# Shaping an antibody interface on an ABM domain-containing protein

The starting design was an antibody Fv, a pair of heavy and light variable domains, modelled against an ABM domain-containing protein.

Target sequence: MADQQPLEPADQQPAEPADQQPAEPAVQQPAVVRMWTGVVRTADVDDYAHYVETTGMTAYRATPGNLDAWLLTRDLGDGRTEVTTVSRWRSLADITAFAGPDAEKAVFYPDDDRWLIERDERVRHYRQVGATPV

Starting design: VH: QVQLVESGGGVVQPGRSLRLSCASSGFTFSDYHFHWVRQPPGKGLEWVAFIWFSGAIKYYSDSVKGRFTISRDNSKNTVYLQMNSLRAEDTALYYCAREEYGDNRPTGIHYWGQGTLVTVSS VL: EIVLTQSPSSLSASVQDRVTITCRASQVVYKFLAWFQQKPGKAPKLLIYAADKLQSGVPSRFRGSGSGTDFTLTISSLQPEDFATYYCQQDLSSSQTFGGGTKVDIK

Folding the sequences together gives this model.
């Protein structure tokens, strides 16, 4: 027997009991977005992206509260390319399990100096707005 | 100075469980990642498990995945290895080891404990 | 799993010899490779991290080199205290591994 409704009005109606009211839908919390940017030589971008995928991106995805993570690149037009890591999190508190008490501190790996011409030492965090929660 | 002391080893029958502890002192425990590494008598080193400084990230070798659990209690400066469903091939000296940092990055495993012996035999 | 193959499994050498030990990874590990020395009854001692960086307090006769899949530990002039077993270790992936070891014996 179906529960009800194409309907729906999810809240149209129902049923029952209790003294128990139906559970209200959980309030969606806006994701927190963490963004870090470094600059590499354009010739190195594919190798650097693979390196970051194996190191920092793997650690993001292994941390409880991480929703997803991906890389962005932007050719600067002068033989350099920006690489930006983007990750979405349930909360800032979840990020501290990866980054430590100072969530804005960047986490680096042994070969980062081989690749990075410039880098954010401080990481920015953003509240996600205007997105459809999934 | 930096000290790591493993305990909890012993002789057990296959299929049983043991819990190892690694008590530490001489440093800020909550700043460091830790490893368990084992060495069967007369054989080479085998990495077993890893735990992030916060406890949030854990990795296991394929040989122990699903049977062993690494954990830490930062209030007690102690790392644990819960070993379930023990097998004869788990017989080894188990080392606790601290991953080092320099300039905000890992720089290898420099400090090791003395090890605690686990023997799994019928 | 990334397999590390060390060569040779054992060797004999005399004091003052140049000793070379190799470690080959089954996949690219960049510079996520360390070298350890171990003497009987003792915990391993870190010699080299990040493929070629000498750990503090380790004599300069030890040298690490390589990147990617092929790595070498060189002892430029073997000393009596260097007779030991040497292990390579990769820590790139979430699943770390050690090589099988290379025993260096007195000739």
């Amino acid at each position: 027997m179906a529960d009800q409704q194409p309907l729906e009005p999810a809240d149209q109606q129902p049923a029952e009991p209790a003294d128990q009211q139906p559970a209200e839908p959980a309030v969606q919390q806006p994701a927190v977005v963490r963004m870090w940017t470094g600059v590499v030589r354009t010739a190195d971008v594919d190798d650097y992206a693979h390196y970051v995928e194996t190191t920092g991106m793997t650690a993001y995805r292994a941390t409880p509260g991480n929703l997803d993570a991906w890389l962005l690149t932007r050719d600067l037009g002068d033989g350099r390319t920006e690489v930006t890591t983007v990750s979405r999190w349930r909360s800032l508190a979840d990020i501290t399990a990866f980054a430590g008490p100072d969530a804005e501190k960047a986490v680096f790996y042994p070969d980062d100096d081989r690749w990075l011409i410039e880098r954010d030492e401080r990481v920015r965090h953003y509240r996600q707005v205007g997105a459809t929660p999934v | 100075q930096v000290q790591l002391v493993e305990s909890g080893g012993g002789v057990v029958q296959p299929g049983r469980s043991l819990r190892l502890s690694c008590a530490s002192s001489g440093f800020t425990f909550s700043d460091y990642h830790f490893h368990w590494v084992r060495q069967p008598p007369g054989k080479g080193l085998e990495w077993v498990a890893f735990i992030w400084f916060s406890g949030a990230i854990k990795y296991y070798s394929d040989s122990v995945k699903g049977r062993f659990t690494i954990s830490r209690d930062n209030s007690k400066n102690t790392v644990y290895l819960q070993m379930n469903s023990l097998r004869a091939e788990d017989t080894a000296l188990y080392y606790c080891a601290r991953e080092e940092y320099g300039d905000n990055r890992p720089t290898g495993i420099h400090y090791w404990g003395q090890g605690t012996l686990v023997t799994v035999s019928s | 799993e990334i397999v590390l193959t060390q060569s040779p499994s054992s060797l004999s050498a005399s004091v003052q010899d140049r000793v070379t030990i190799t470690c080959r990874a089954s996949q690219v590990v960049y510079k996520f490779l360390a070298w350890f020395q171990q003497k009987p009854g003792k915990a391993p001692k870190l010699l080299i991290y990040a493929a070629d960086k000498l750990q503090s307090g380790v004599p300069s006769r030890f040298r690490g080199s390589g990147s990617g899949t092929d790595f070498t530990l060189t002892i430029s002039s073997l000393q009596p205290e260097d007779f030991a077993t040497y292990y390579c270790q990769q820590d790139l992936s979430s699943s770390q591994t050690f090589g099988g070891g290379t025993k260096v014996d007195i000739k």

All structures and outcomes described here were computed, and however plausible, none was checked by experiment. Binder residues carry the prefix H: or L: for the heavy or light chain, and target residues have none. Numbering is sequential along each chain and follows no antibody scheme.

In the starting design, CDR-H2 rested on two helical stretches of the target. H:Trp52 packed against Ala59 and Phe98 and hydrogen-bonded to the backbone of Ala97 and Phe98, flanked by H:Phe53, H:Ser54 and H:Ile57. CDR-H3 reached Lys105, Phe108 and Asp113. On the light chain, L:Tyr30 met His50 and Tyr51, L:Lys31 met Asp111, and L:Leu92 touched Thr54, while L:Phe32 lay against Tyr51, Thr55, Tyr109 and Pro110.

## CDR-L1 beside Asp111

The first design carried L:K31H and ranked higher than the start. Lysine had packed on Asp111 and made a backbone hydrogen bond to it. Histidine kept both interactions, added side-chain hydrogen bonds to Asp111 and Arg114, and packed on the arginine. CDR-L2 also engaged Arg114, through the backbone of L:Ala50 and a salt bridge from L:Asp52, although L:Lys53 brought a like charge nearby. A largely neutral ring that can both donate and accept hydrogen bonds probably suited this pair of opposite charges. The change was carried forward.

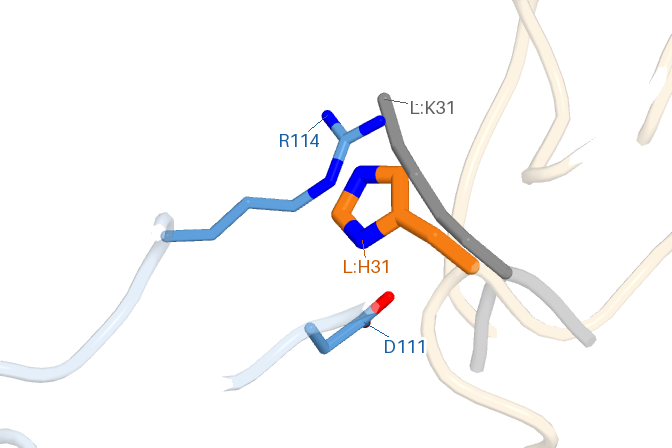
L:K31H beside Asp111 and Arg114, with the old side chain in gray, the new one in orange and target residues in blue. In every panel, a dashed line is a polar contact in that particular model; the description keeps to bonds found in a majority of the models.

L:H31E came out behind the histidine design in the prediction. Glutamate formed a salt bridge with Arg114, but it lost histidine's hydrogen bonds and placed a negative charge next to Asp111. Attraction to one neighbor apparently could not make up for these costs, and histidine stayed.

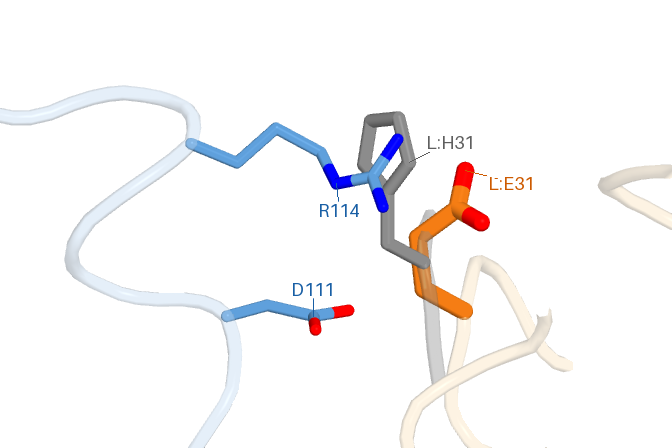
L:H31E with target residues Asp111 and Arg114.

## CDR-H3 and the light-chain contacts around Tyr51

Combining H:N104Y, H:P106M and L:F32S gave a large predicted gain. In the best design so far, H:Asn104 only grazed Lys105, Ala106 and Phe108, whereas tyrosine packed on Pro110 and Asp113 and hydrogen-bonded to the aspartate. Proline at H:106 had touched Pro110, and methionine reached Tyr109. Serine at L:32 gave up most of the phenylalanine's contacts, while L:Leu92 gained one with Tyr51.

Removing a bulky ring may have made room for the larger CDR-H3 side chains, but no single change could be credited. All three were kept.

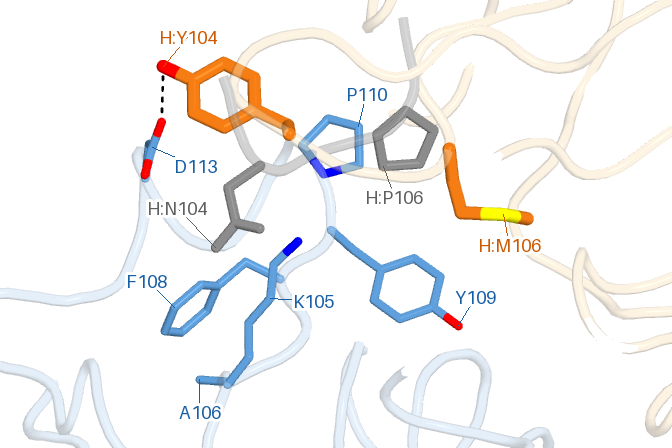
H:N104Y and H:P106M with Lys105, Ala106, Phe108, Tyr109, Pro110 and Asp113.

The calculation disfavored L:Y30R. Tyrosine had packed among Asp47, His50, Tyr51 and Trp115, hydrogen-bonding to His50 and the backbone of Asp47. Arginine touched only Asp47, with which it formed a salt bridge. Even with extra packing from H:Trp52 and H:Phe53 elsewhere, an ion pair seemed a poor exchange for a ring nested among aromatic neighbors.

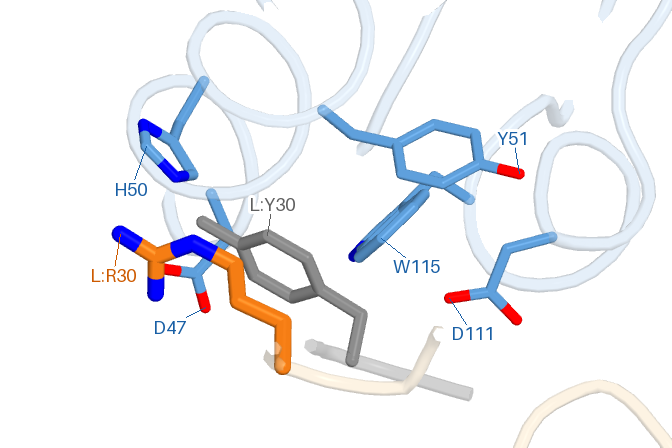
L:Y30R with Asp47, His50, Tyr51, Asp111 and Trp115.

With L:L92Y, the design ranked about level with the best so far. Tyrosine packed on Tyr51 and Thr54 as leucine had, and added a hydrogen bond to Thr54. Meanwhile, L:Tyr30 lost its bond to the Asp47 backbone, so the two effects may have cancelled. Leucine was retained.

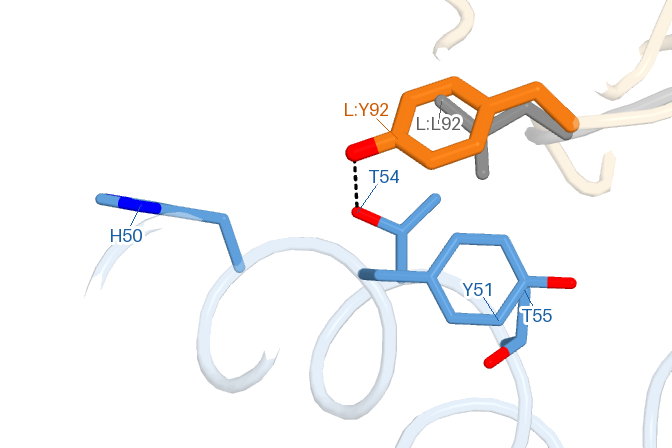
L:L92Y with His50, Tyr51, Thr54 and Thr55.

## Across the heavy and light loops

Together, H:W52Y, H:R105L and L:A50Y produced a large predicted loss. H:Trp52 had supplied packing and hydrogen bonds around Phe98, H:Arg105 had brushed Val107 and Phe108, and the backbone of L:Ala50 had bonded to Arg114. The altered binder could not be placed reliably on the target, so its new contacts were unknown. Losing the well-connected tryptophan was a plausible cause, but crowding by tyrosine at L:50 or the change in CDR-H3 could also have contributed.

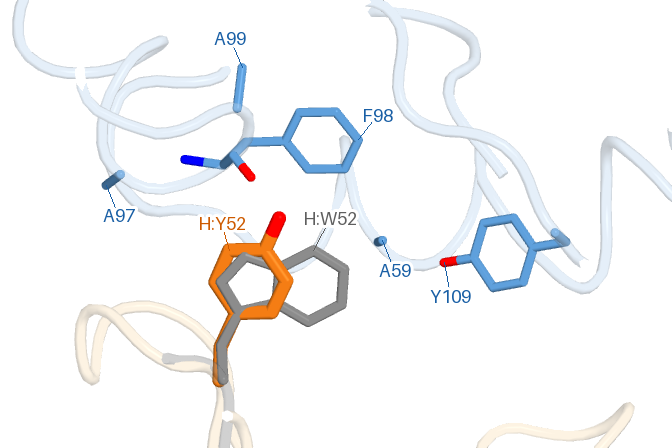
H:W52Y, with the variant laid onto the earlier design's pose, beside Ala59, Ala97, Phe98, Ala99 and Tyr109.

H:Y104K left the ranking essentially unchanged. Lysine gave up tyrosine's contacts with Pro110 and Asp113. It instead packed on Lys105 and Val107, hydrogen-bonded to the backbone of Ala99, and paired backbone to backbone with Phe108. H:Asp103 also gained a salt bridge with Lys105. CDR-H3 appeared to have found a different but comparable arrangement.

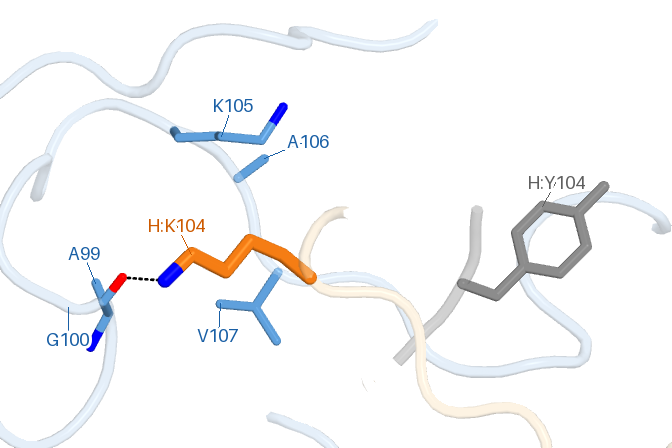
H:Y104K, with the old binder laid onto the new pose, beside Ala99, Gly100, Lys105, Ala106 and Val107.

The calculation neither favored nor disfavored H:Y104F. Phenylalanine, lacking the hydroxyl, made no bond to Asp113 and packed on Lys105 instead, while L:Ser93 picked up Thr54. Taken with the lysine result, this suggested that neither the Asp113 bond nor an aromatic ring was essential at H:104. Tyrosine remained in place.

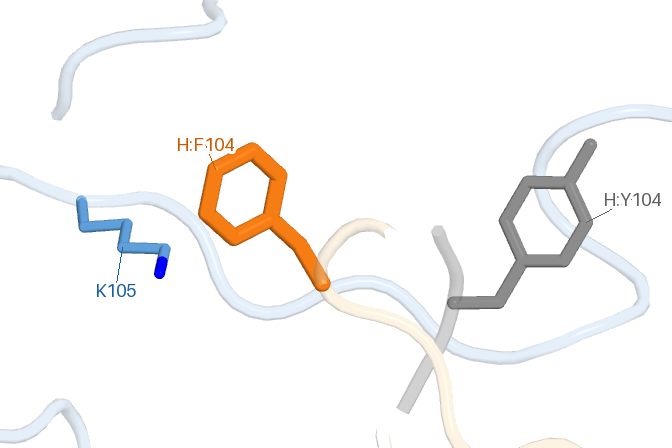
H:Y104F, with the old binder laid onto the new pose, beside Lys105.

L:S32R was predicted to diminish binding. Serine had made only glancing contact with Tyr51 and Asp111. Arginine packed on Tyr51 but formed no salt bridge with the aspartate, and neighboring L:His31 lost its side-chain hydrogen bond to Asp111. The long, charged side chain probably disturbed a useful neighbor while adding little itself.

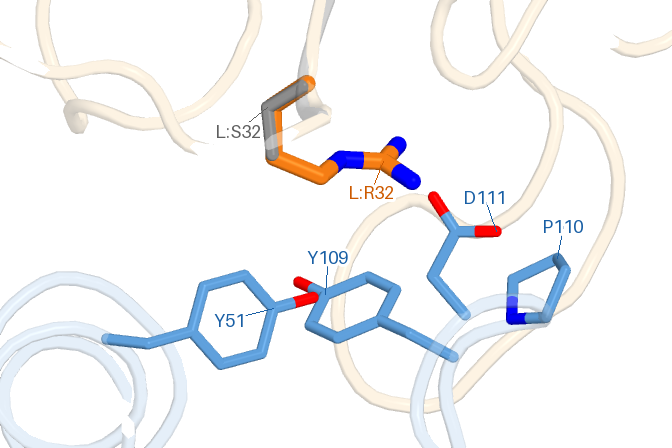
L:S32R with Tyr51, Tyr109, Pro110 and Asp111.

A design with L:Y30M, L:H31E and L:A50W ranked far lower than the best so far. Methionine preserved only the Trp115 contact from tyrosine's network. Glutamate again sat close to Asp111, this time without a salt bridge to Arg114. Tryptophan packed on Pro110, but the backbone bond from L:50 to Arg114 disappeared. L:Ser32 gained hydrogen bonds to Asp111, while L:Leu92 lost Thr54. The result agreed with the earlier single changes at L:30 and L:31, though the loss could not be divided among the three.

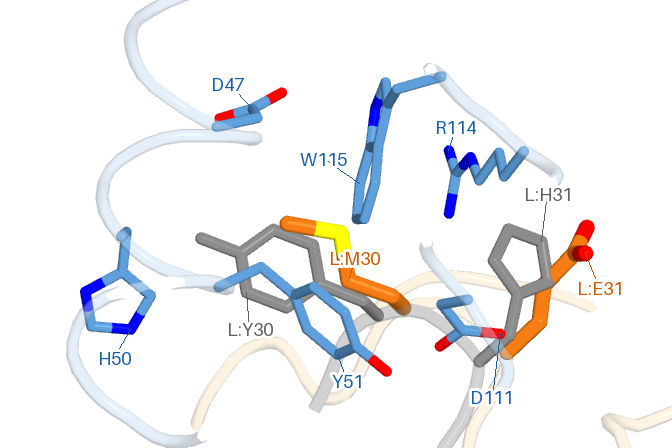
L:Y30M and L:H31E with Asp47, His50, Tyr51, Asp111, Arg114 and Trp115.

The combination of H:T107W, L:L92G and L:S94L also came out behind in the prediction. Threonine at H:107 had skimmed Pro110, and tryptophan found no lasting partner. Glycine surrendered leucine's packing on Tyr51 and Thr54. The new leucine at L:94 pressed more firmly on Thr58 than serine had, but H:Tyr59 lost that same residue. H:Phe53 gained Ala99, and L:His31 lost its side-chain bond to Asp111. The added bulk seemed not to replace the packing removed.

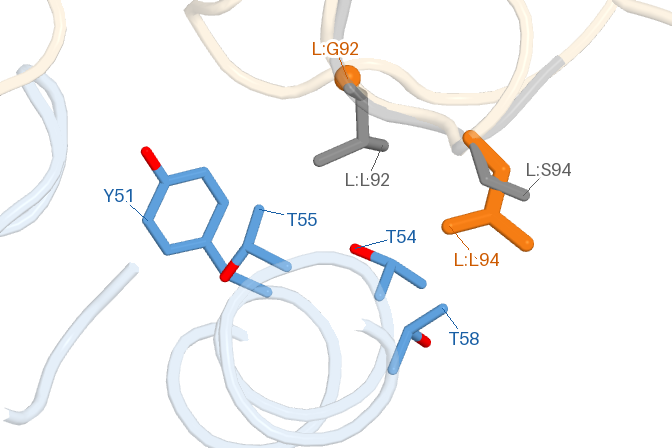
L:L92G and L:S94L with Tyr51, Thr54, Thr55 and Thr58.

## The heavy chain near Ala99 and Phe108

H:Y101R ranked higher than the best design so far. Tyrosine had made no consistent contact with the target, and arginine only just reached Ala99, so direct contacts did not explain the gain. Further along CDR-H3, however, H:Asp103 formed a salt bridge with Lys105 and a backbone-to-backbone hydrogen bond with Phe108, and H:Arg105 packed on Tyr109. Arginine may have acted indirectly, by helping the loop settle against this stretch of the target. The change was carried forward.

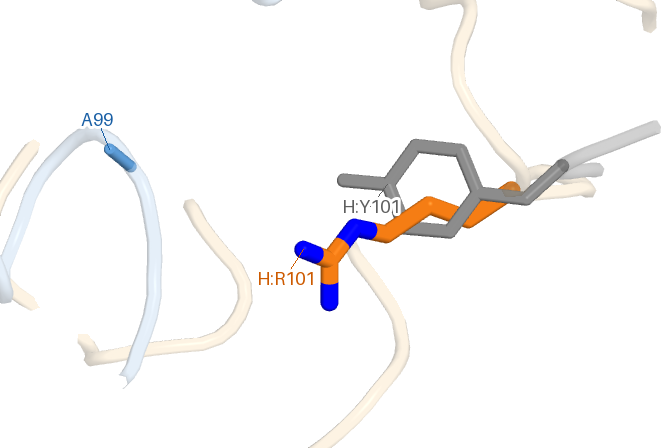
H:Y101R with target residue Ala99.

The calculation strongly disfavored the combination of H:F53W, H:Y59S and H:Y104S. Tryptophan packed on Phe98 and Gly100 just as phenylalanine had. Serine at H:59 lost tyrosine's hold on Thr58 and Ala62. Serine at H:104 merely grazed Phe108, where tyrosine had by now spanned Phe108, Tyr109, Pro110 and Asp113. H:Ile57, H:Arg105 and H:Met106 each lost an interaction too. Shortening both tyrosines probably removed too much packing, although neither change was tested alone.

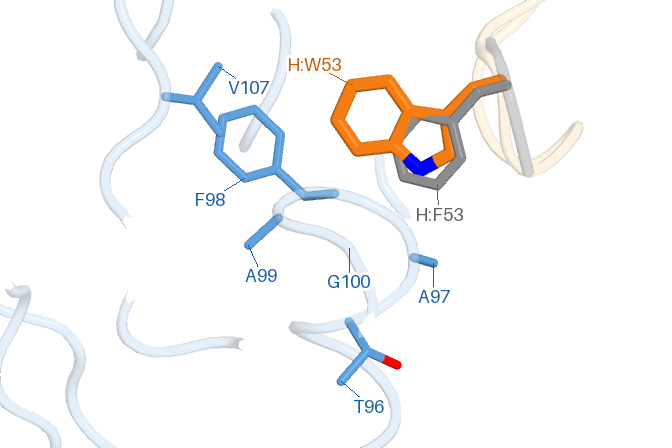
H:F53W, with the old binder laid onto the new pose, beside Thr96, Ala97, Phe98, Ala99, Gly100 and Val107.

## Light-chain positions 92 and 31

L:L92I made no appreciable difference in the prediction. Isoleucine covered Tyr51 and Thr54 as leucine did. Since tyrosine had also performed comparably, this site seemed to accept varied shapes that kept the packing. Leucine stayed.

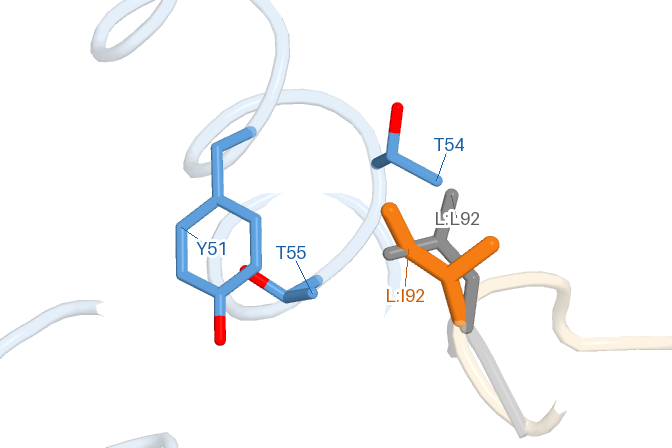
L:L92I with Tyr51, Thr54 and Thr55.

Restoring the original lysine through L:H31K brought a predicted loss. The backbone bond to Asp111 and packing on Arg114 survived, but histidine's side-chain hydrogen bonds did not, and lysine's positive charge lay near the arginine. As with glutamate, a charged residue here apparently could not satisfy both neighbors.

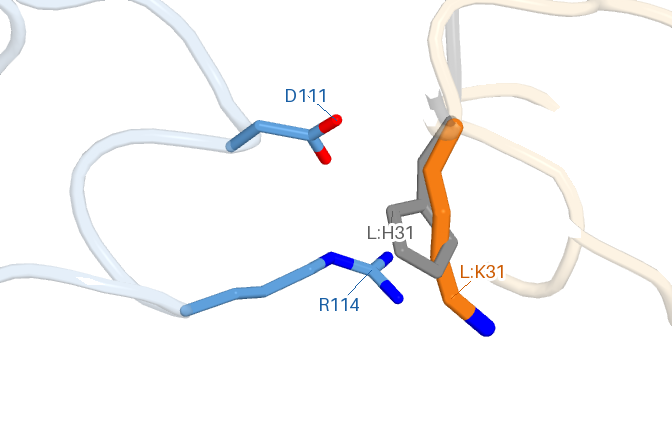
L:H31K with target residues Asp111 and Arg114.

## What the target wants from a binder

The best design overall carried L:K31H, L:F32S, H:Y101R, H:N104Y and H:P106M. It ranked far higher than the start, and its interface was predicted with confidence.

Final design: VH: QVQLVESGGGVVQPGRSLRLSCASSGFTFSDYHFHWVRQPPGKGLEWVAFIWFSGAIKYYSDSVKGRFTISRDNSKNTVYLQMNSLRAEDTALYYCAREERGDYRMTGIHYWGQGTLVTVSS VL: EIVLTQSPSSLSASVQDRVTITCRASQVVYHSLAWFQQKPGKAPKLLIYAADKLQSGVPSRFRGSGSGTDFTLTISSLQPEDFATYYCQQDLSSSQTFGGGTKVDIK

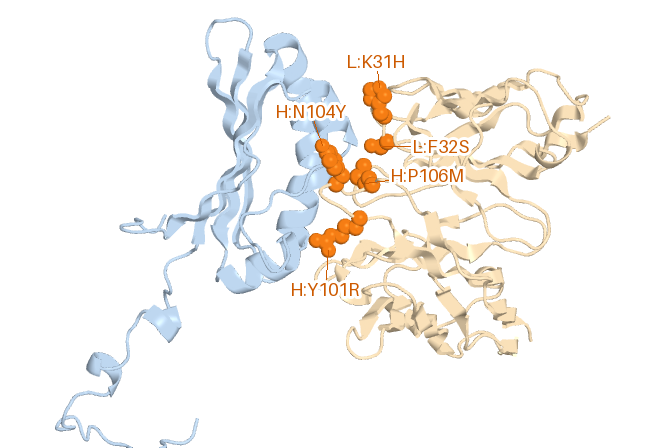
The whole final complex, with the target in pale blue, the binder in pale orange and side chains that differ from the start as orange spheres.

On the light chain, the predictions favored tyrosine at L:30, among Asp47, His50, Tyr51 and Trp115, and histidine at L:31, bridging Asp111 and Arg114. Serine was preferred to arginine at L:32, while leucine, isoleucine and tyrosine served about equally at L:92. The best design also kept L:Ala50 and L:Asp52 bonded to Arg114.

On the heavy chain, the favored arrangement held H:Trp52 and H:Phe53 against Phe98, with H:Ile57 and H:Tyr59 near Ala62, though these residues were never varied singly. CDR-H3 followed the target from Lys105 to Asp113, using H:Asp103, backbone hydrogen bonds and packing from H:Met106. Arginine was favored over tyrosine at H:101, and H:104 tolerated several large side chains.

The predictions argued against either charge at L:31 and against arginine at L:30 or L:32. Less certainly, because these changes came in groups, they cautioned against replacing H:Trp52, enlarging L:Ala50, or shrinking H:Tyr59, H:Tyr104 or L:Leu92. Throughout, a new salt bridge or hydrogen bond was not enough when it came at the expense of established contacts.